# A nanobody at the surface of a Bacillaceae thioesterase

The target is a thioesterase from Bacillaceae, possibly a single domain of it: METIFTLQTQKEDIDSLGHVNNCRYVKFLEDARVNWYEKCGLSLNDFQEMDIGTVVLKMEVLYLKEATLGDHLKVITRPEFLGNTSFVFKQDIYNQFDEHITDAKVTMVMFDTLLRKSIKVIDQFAQYFK

The starting binder is a nanobody (VHH): QVQLQESGGGLVQAGGSLRLSCAASGTIADYRYAGWYRQAPGKEREFVATILRSGKAFYADSVKGRFTISRDNAKNTVYLQMNSLKPEDTAVYYCAVSLTVTRDDAYWGQGTQVTVSS

Residues are numbered sequentially along each chain, not by an antibody scheme. The site has two parts. Target residues Gly41 to Asp51, including Met50 and the acidic Asp46 and Glu49 on a helix, mostly face the binder's CDR2 loop, with help from CDR1 and CDR3. Target Asp123, Gln124, Gln127 and Tyr128, also helical, mostly face its framework, while target Ile119 and Lys120 lie beside CDR3.

Every structure and outcome here comes from computational prediction, and none from an assay. Each variant carries binder substitutions and is compared with the baseline, the best design so far.

## CDR2 and CDR3 across the site

Arginine in place of Lys56, histidine in place of Phe58, glycine in place of Thr102 and asparagine in place of Arg103 are predicted to be severely damaging. In the baseline, Lys56 forms a salt bridge with target Asp46, Phe58 rests against target Leu42 and Gln124, and Thr102 meets target Ile119. The variant cannot be placed reliably, so no single substitution can be blamed.

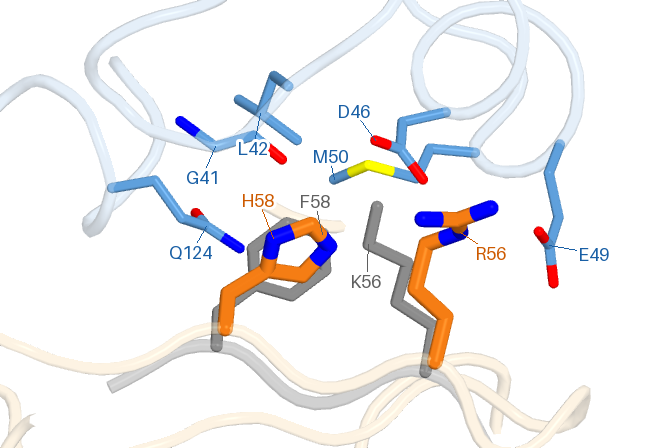
Histidine in place of Phe58 and arginine in place of Lys56 near target Leu42 and Asp46, with old side chains gray, new ones orange and target residues blue. Throughout, dashed lines are the polar contacts of just the one model drawn; the description keeps to bonds found in a majority of the models.

Leucine in place of Thr100 is predicted to be tolerated, ranking about level. Threonine has no lasting contact and leucine only grazes target Asp112 and Leu115, probably burying little extra surface. Thr100 stays.

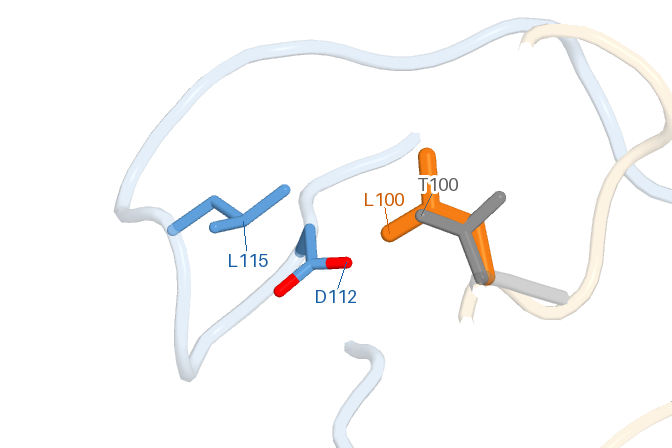
Leucine in place of Thr100, with target Asp112 and Leu115.

## CDR1 and the surface around target Met50

With phenylalanine in place of Arg32, lysine in place of Tyr33 and tyrosine in place of both Asp104 and Asp105, the design ranks far lower. Baseline Arg32 pairs with target Asp51 and hydrogen-bonds to the target's Met50 backbone, while Tyr33 bonds to target Asp123. Phenylalanine cannot reproduce arginine's polar bonds, but without a dependable model the cause remains open.

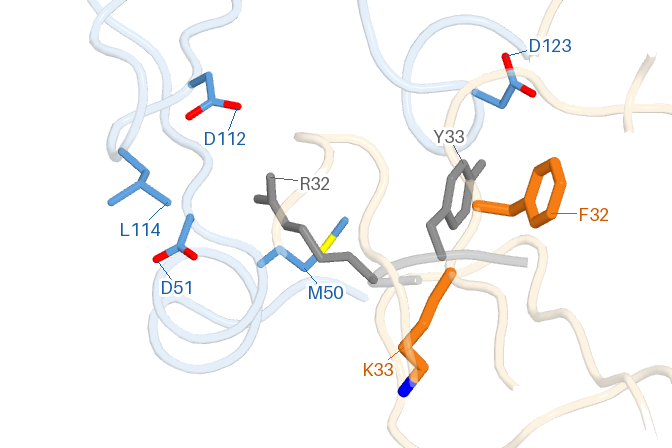
Lysine in place of Tyr33 and phenylalanine in place of Arg32, with target Met50, Asp51 and Asp123.

Asparagine in place of Arg32 and serine in place of Phe58 leave the ranking essentially unchanged, and the baseline stands. Asn32 trades arginine's contacts for a hydrogen bond to the backbone of target Glu49. Ser58 still meets target Gln124 but loses target Leu42. In this pairing, neither the salt bridge nor the ring appears essential.

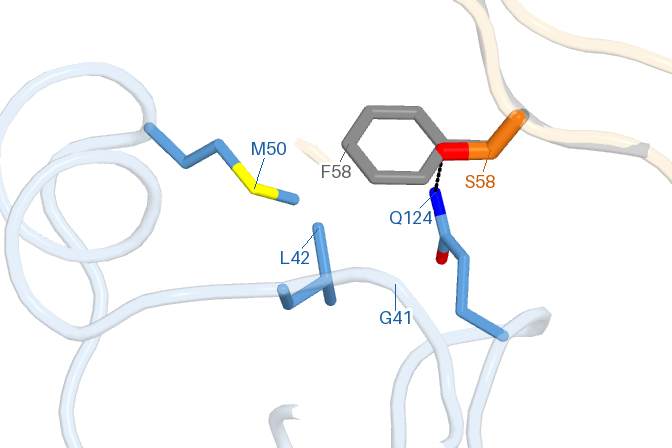
Serine in place of Phe58, near target Leu42 and Gln124.

A variant with leucine in place of Arg32, phenylalanine in place of Leu52 and glycine in place of both Tyr33 and Ser54 ranks lower. The binder shifts, bringing Leu32 against target Ile52 and Phe52 against target Met50 and Gln124. The glycines forfeit hydrogen bonds to target Asp123 and Glu49, and framework Phe47 comes off target Asp123 and Gln127. The new contacts apparently fail to repay these losses.

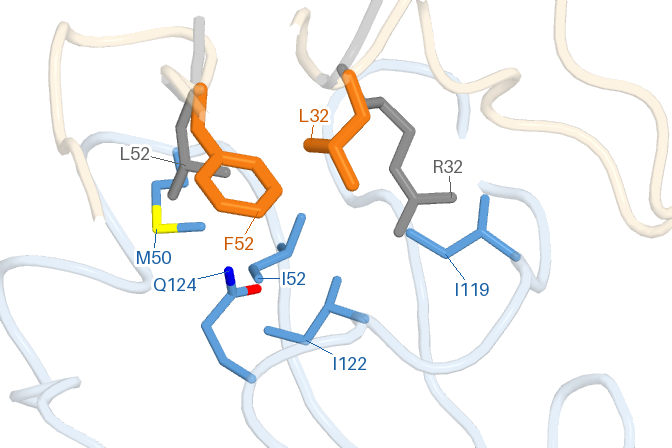
Leucine in place of Arg32 and phenylalanine in place of Leu52 near target Met50 and Ile52, with the old binder overlaid on the new pose.

Tryptophan in place of Arg32, tyrosine in place of both Thr50 and Val101, and lysine in place of Asp104 are predicted to be highly damaging. Compact Thr50 and Val101 meet target Gln124 and Met50, respectively. Large rings may crowd the interface, though no trustworthy arrangement emerges to confirm it.

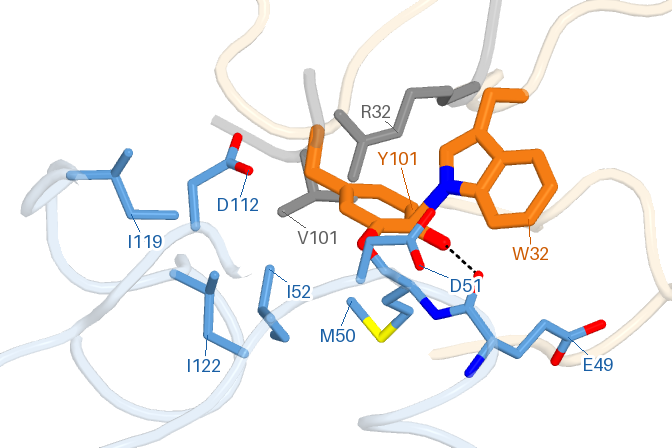
Tyrosine in place of Val101 and tryptophan in place of Arg32, around target Met50 and Asp51.

Phenylalanine in place of Tyr33 is predicted to be tolerated, without gain. Removing the hydroxyl removes the hydrogen bond to target Asp123, which suggests that bond contributes little. The baseline keeps tyrosine.

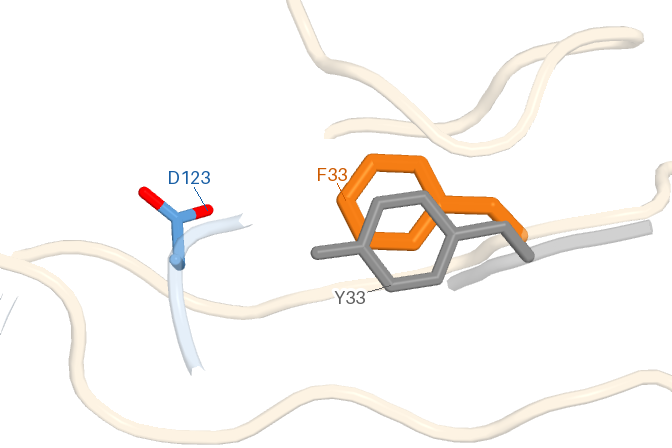
Phenylalanine in place of Tyr33, with target Asp123.

## CDR1 and CDR2 along the acidic stretch

Putting arginine in place of both Lys56 and Phe58 ranks far lower, and the binder's position becomes uncertain. Arginine preserves the charge facing target Asp46, but at position 58 it may sit poorly beside the nonpolar target Leu42.

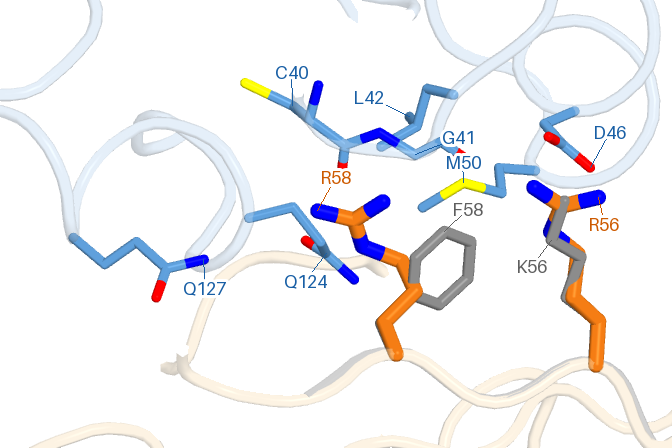
Arginine in place of Phe58 and Lys56, overlaid on the earlier pose near target Leu42 and Asp46.

Alanine in place of Leu52, glutamate in place of Ser54, tryptophan in place of Tyr59 and leucine in place of Asp104 are together predicted to be very damaging. Baseline Leu52 lies against target Glu49 and Met50, and Ser54 hydrogen-bonds to that same glutamate. Lost packing and repulsion between acids are plausible causes, but the model is too uncertain to show either.

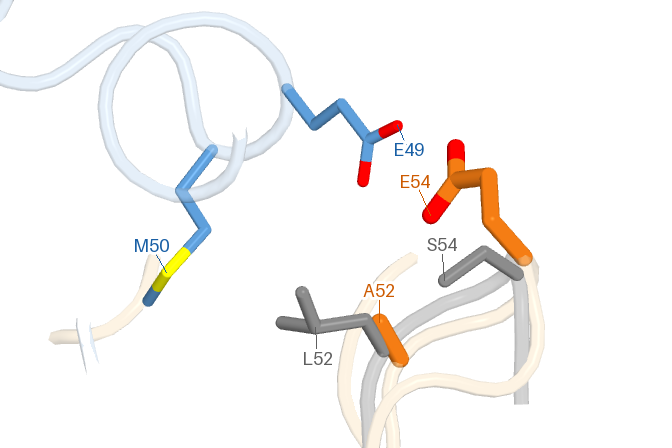
Alanine in place of Leu52 and glutamate in place of Ser54, beside target Glu49 and Met50.

With glutamine in place of Leu52 and valine in place of Phe58, the variant ranks much lower and finds no reliable placement. One packing residue becomes polar and the other shrinks, perhaps loosening the fit over target Met50 and Leu42.

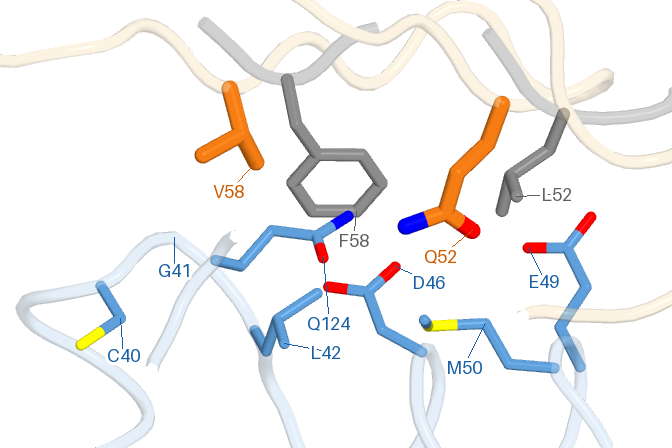
Valine in place of Phe58 and glutamine in place of Leu52, near target Leu42, Met50 and Gln124.

Lysine in place of Arg32 is predicted to be advantageous and enters the baseline. It keeps the salt bridge to target Asp51, while its hydrogen bond moves from the backbone of target Met50 to that of Glu49. Binder Val101 also gains contact with target Ile122. The smaller charged group may let the loops settle more closely.

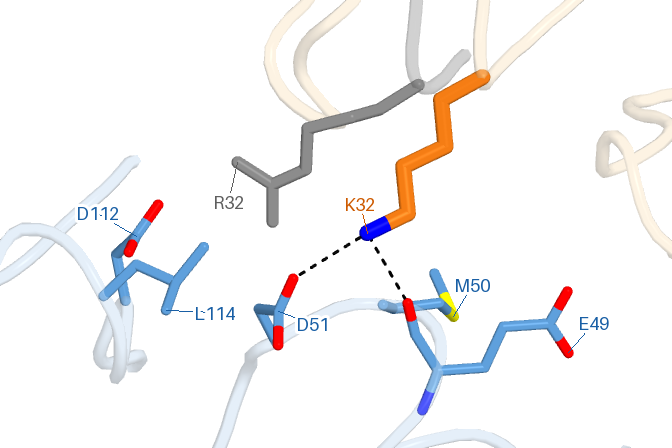
Lysine in place of Arg32, with target Glu49, Met50 and Asp51.

Threonine in place of Lys32, serine in place of Thr50, glycine in place of Ser54 and tyrosine in place of Phe58 rank far below this baseline. There, Phe58 nestles among target Gly41, Leu42, Asp46, Met50 and Gln124, possibly leaving little room for a hydroxyl. The bonds from Lys32 and Ser54 to target Glu49 are also at risk, and no credible complex separates these explanations.

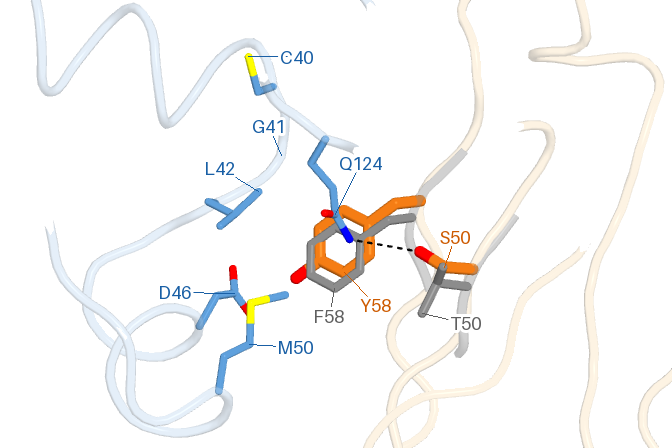
Tyrosine in place of Phe58 and serine in place of Thr50, near target Leu42 and Gln124.

Lysine in place of Tyr33 with aspartate in place of Ser54 is predicted to be severely damaging, leaving the complex unresolved. Baseline Tyr33 now leans on target Met50 and bonds to its backbone. Lysine may serve poorly there, and aspartate would bring a like charge toward target Glu49.

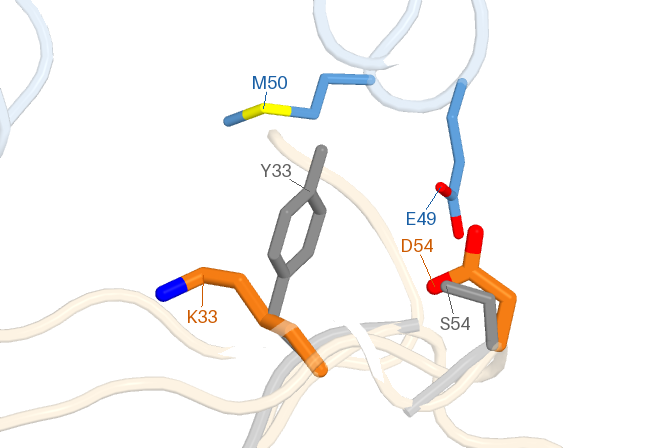
Lysine in place of Tyr33 and aspartate in place of Ser54, overlaid on the earlier pose beside target Glu49 and Met50.

## CDR3 near target Lys120 and Ile52, with CDR2

Combining arginine in place of Lys56, alanine in place of Thr102, phenylalanine in place of Arg103 and glutamate in place of Asp104 ranks higher, and all four carry forward. Arg56 retains the salt bridge to target Asp46 and a hydrogen bond to the target's Gly41 backbone. Ala102 rests on target Lys120, whereas threonine met target Ile119, and the longer Glu104 reaches the target's Lys120 backbone. Phe103 gives up the baseline's salt bridge to target Asp123 and finds no steady partner. The contacts with target Lys120 may explain the gain, but no substitution is tested alone.

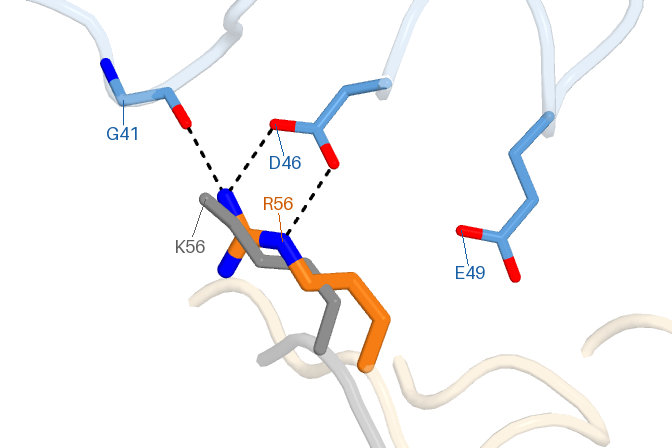
Arginine in place of Lys56, with target Gly41, Asp46 and Glu49.

Aspartate in place of Arg53 and proline in place of Val101 are predicted to be advantageous, giving a new baseline. Pro101 sits against target Ile52, a strand residue, whereas valine met target Met50 and Ile122. Its ring may also steady the loop. Yet Asp53, replacing an arginine with no stable contact, approaches the like charge of target Glu49, and Lys32 loses its salt bridge. The contacts do not fully explain the improvement.

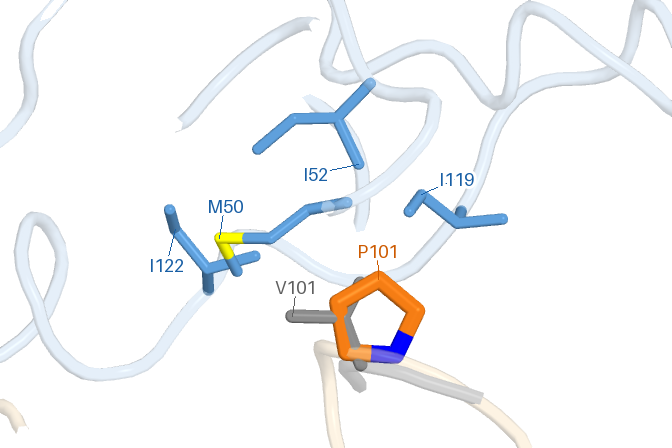
Proline in place of Val101, among target Met50, Ile52 and Ile122.

Isoleucine in place of Arg56 and arginine in place of Pro101 rank far lower, with no dependable placement. Isoleucine cannot form the polar bonds to target Gly41 and Asp46, and arginine brings charge toward the nonpolar target Ile52. Either could be responsible.

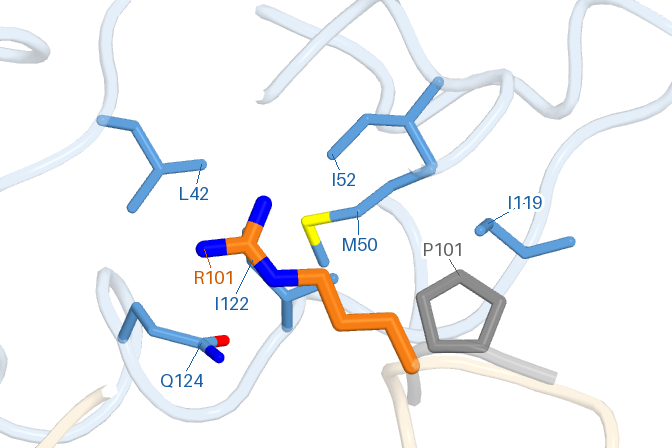
Arginine in place of Pro101, overlaid on the earlier pose near target Met50, Ile52 and Ile122.

## The whole interface

The best design carries Lys32, Asp53, Arg56, Pro101, Ala102, Phe103 and Glu104, ranks far above the start and has a confidently predicted interface: QVQLQESGGGLVQAGGSLRLSCAASGTIADYKYAGWYRQAPGKEREFVATILDSGRAFYADSVKGRFTISRDNAKNTVYLQMNSLKPEDTAVYYCAVSLTPAFEDAYWGQGTQVTVSS

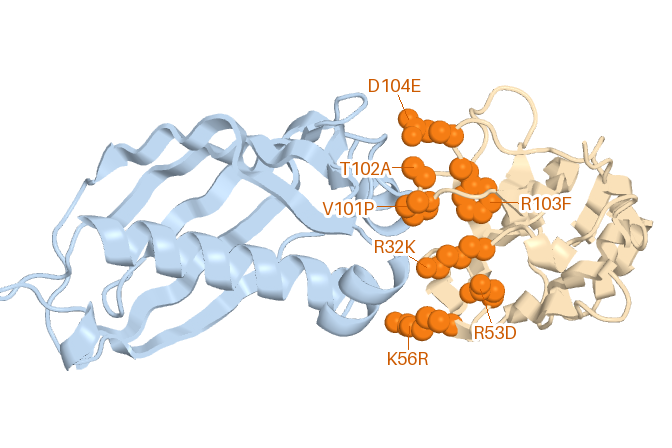
The final complex, with the target pale blue, the binder pale orange and side chains that differ from the start as orange spheres.

The predictions favor a binder that meets the acidic stretch with hydrogen-bond donors and positive charge: Lys32 and Ser54 toward target Glu49, and lysine or arginine at position 56 toward target Asp46. They favor nonpolar packing from Leu52, Phe58 and a compact residue at 101, along with a ring at 33, although serine at 58 is tolerated alongside Asn32. In the highest-ranked combination, small Ala102 and long, acidic Glu104 engage target Lys120. Framework Tyr37, Phe47 and Asp61 hold the target helix from Asp123 to Tyr128, though no variant tests them.

The predictions disfavor combinations that put an acid at binder position 54, lysine at 33 or a bulky residue at 101, or that remove Leu52 or the charge at 56. Most replacements of Phe58 also fare badly. Each of these warnings comes from grouped substitutions, so none is established for a residue alone.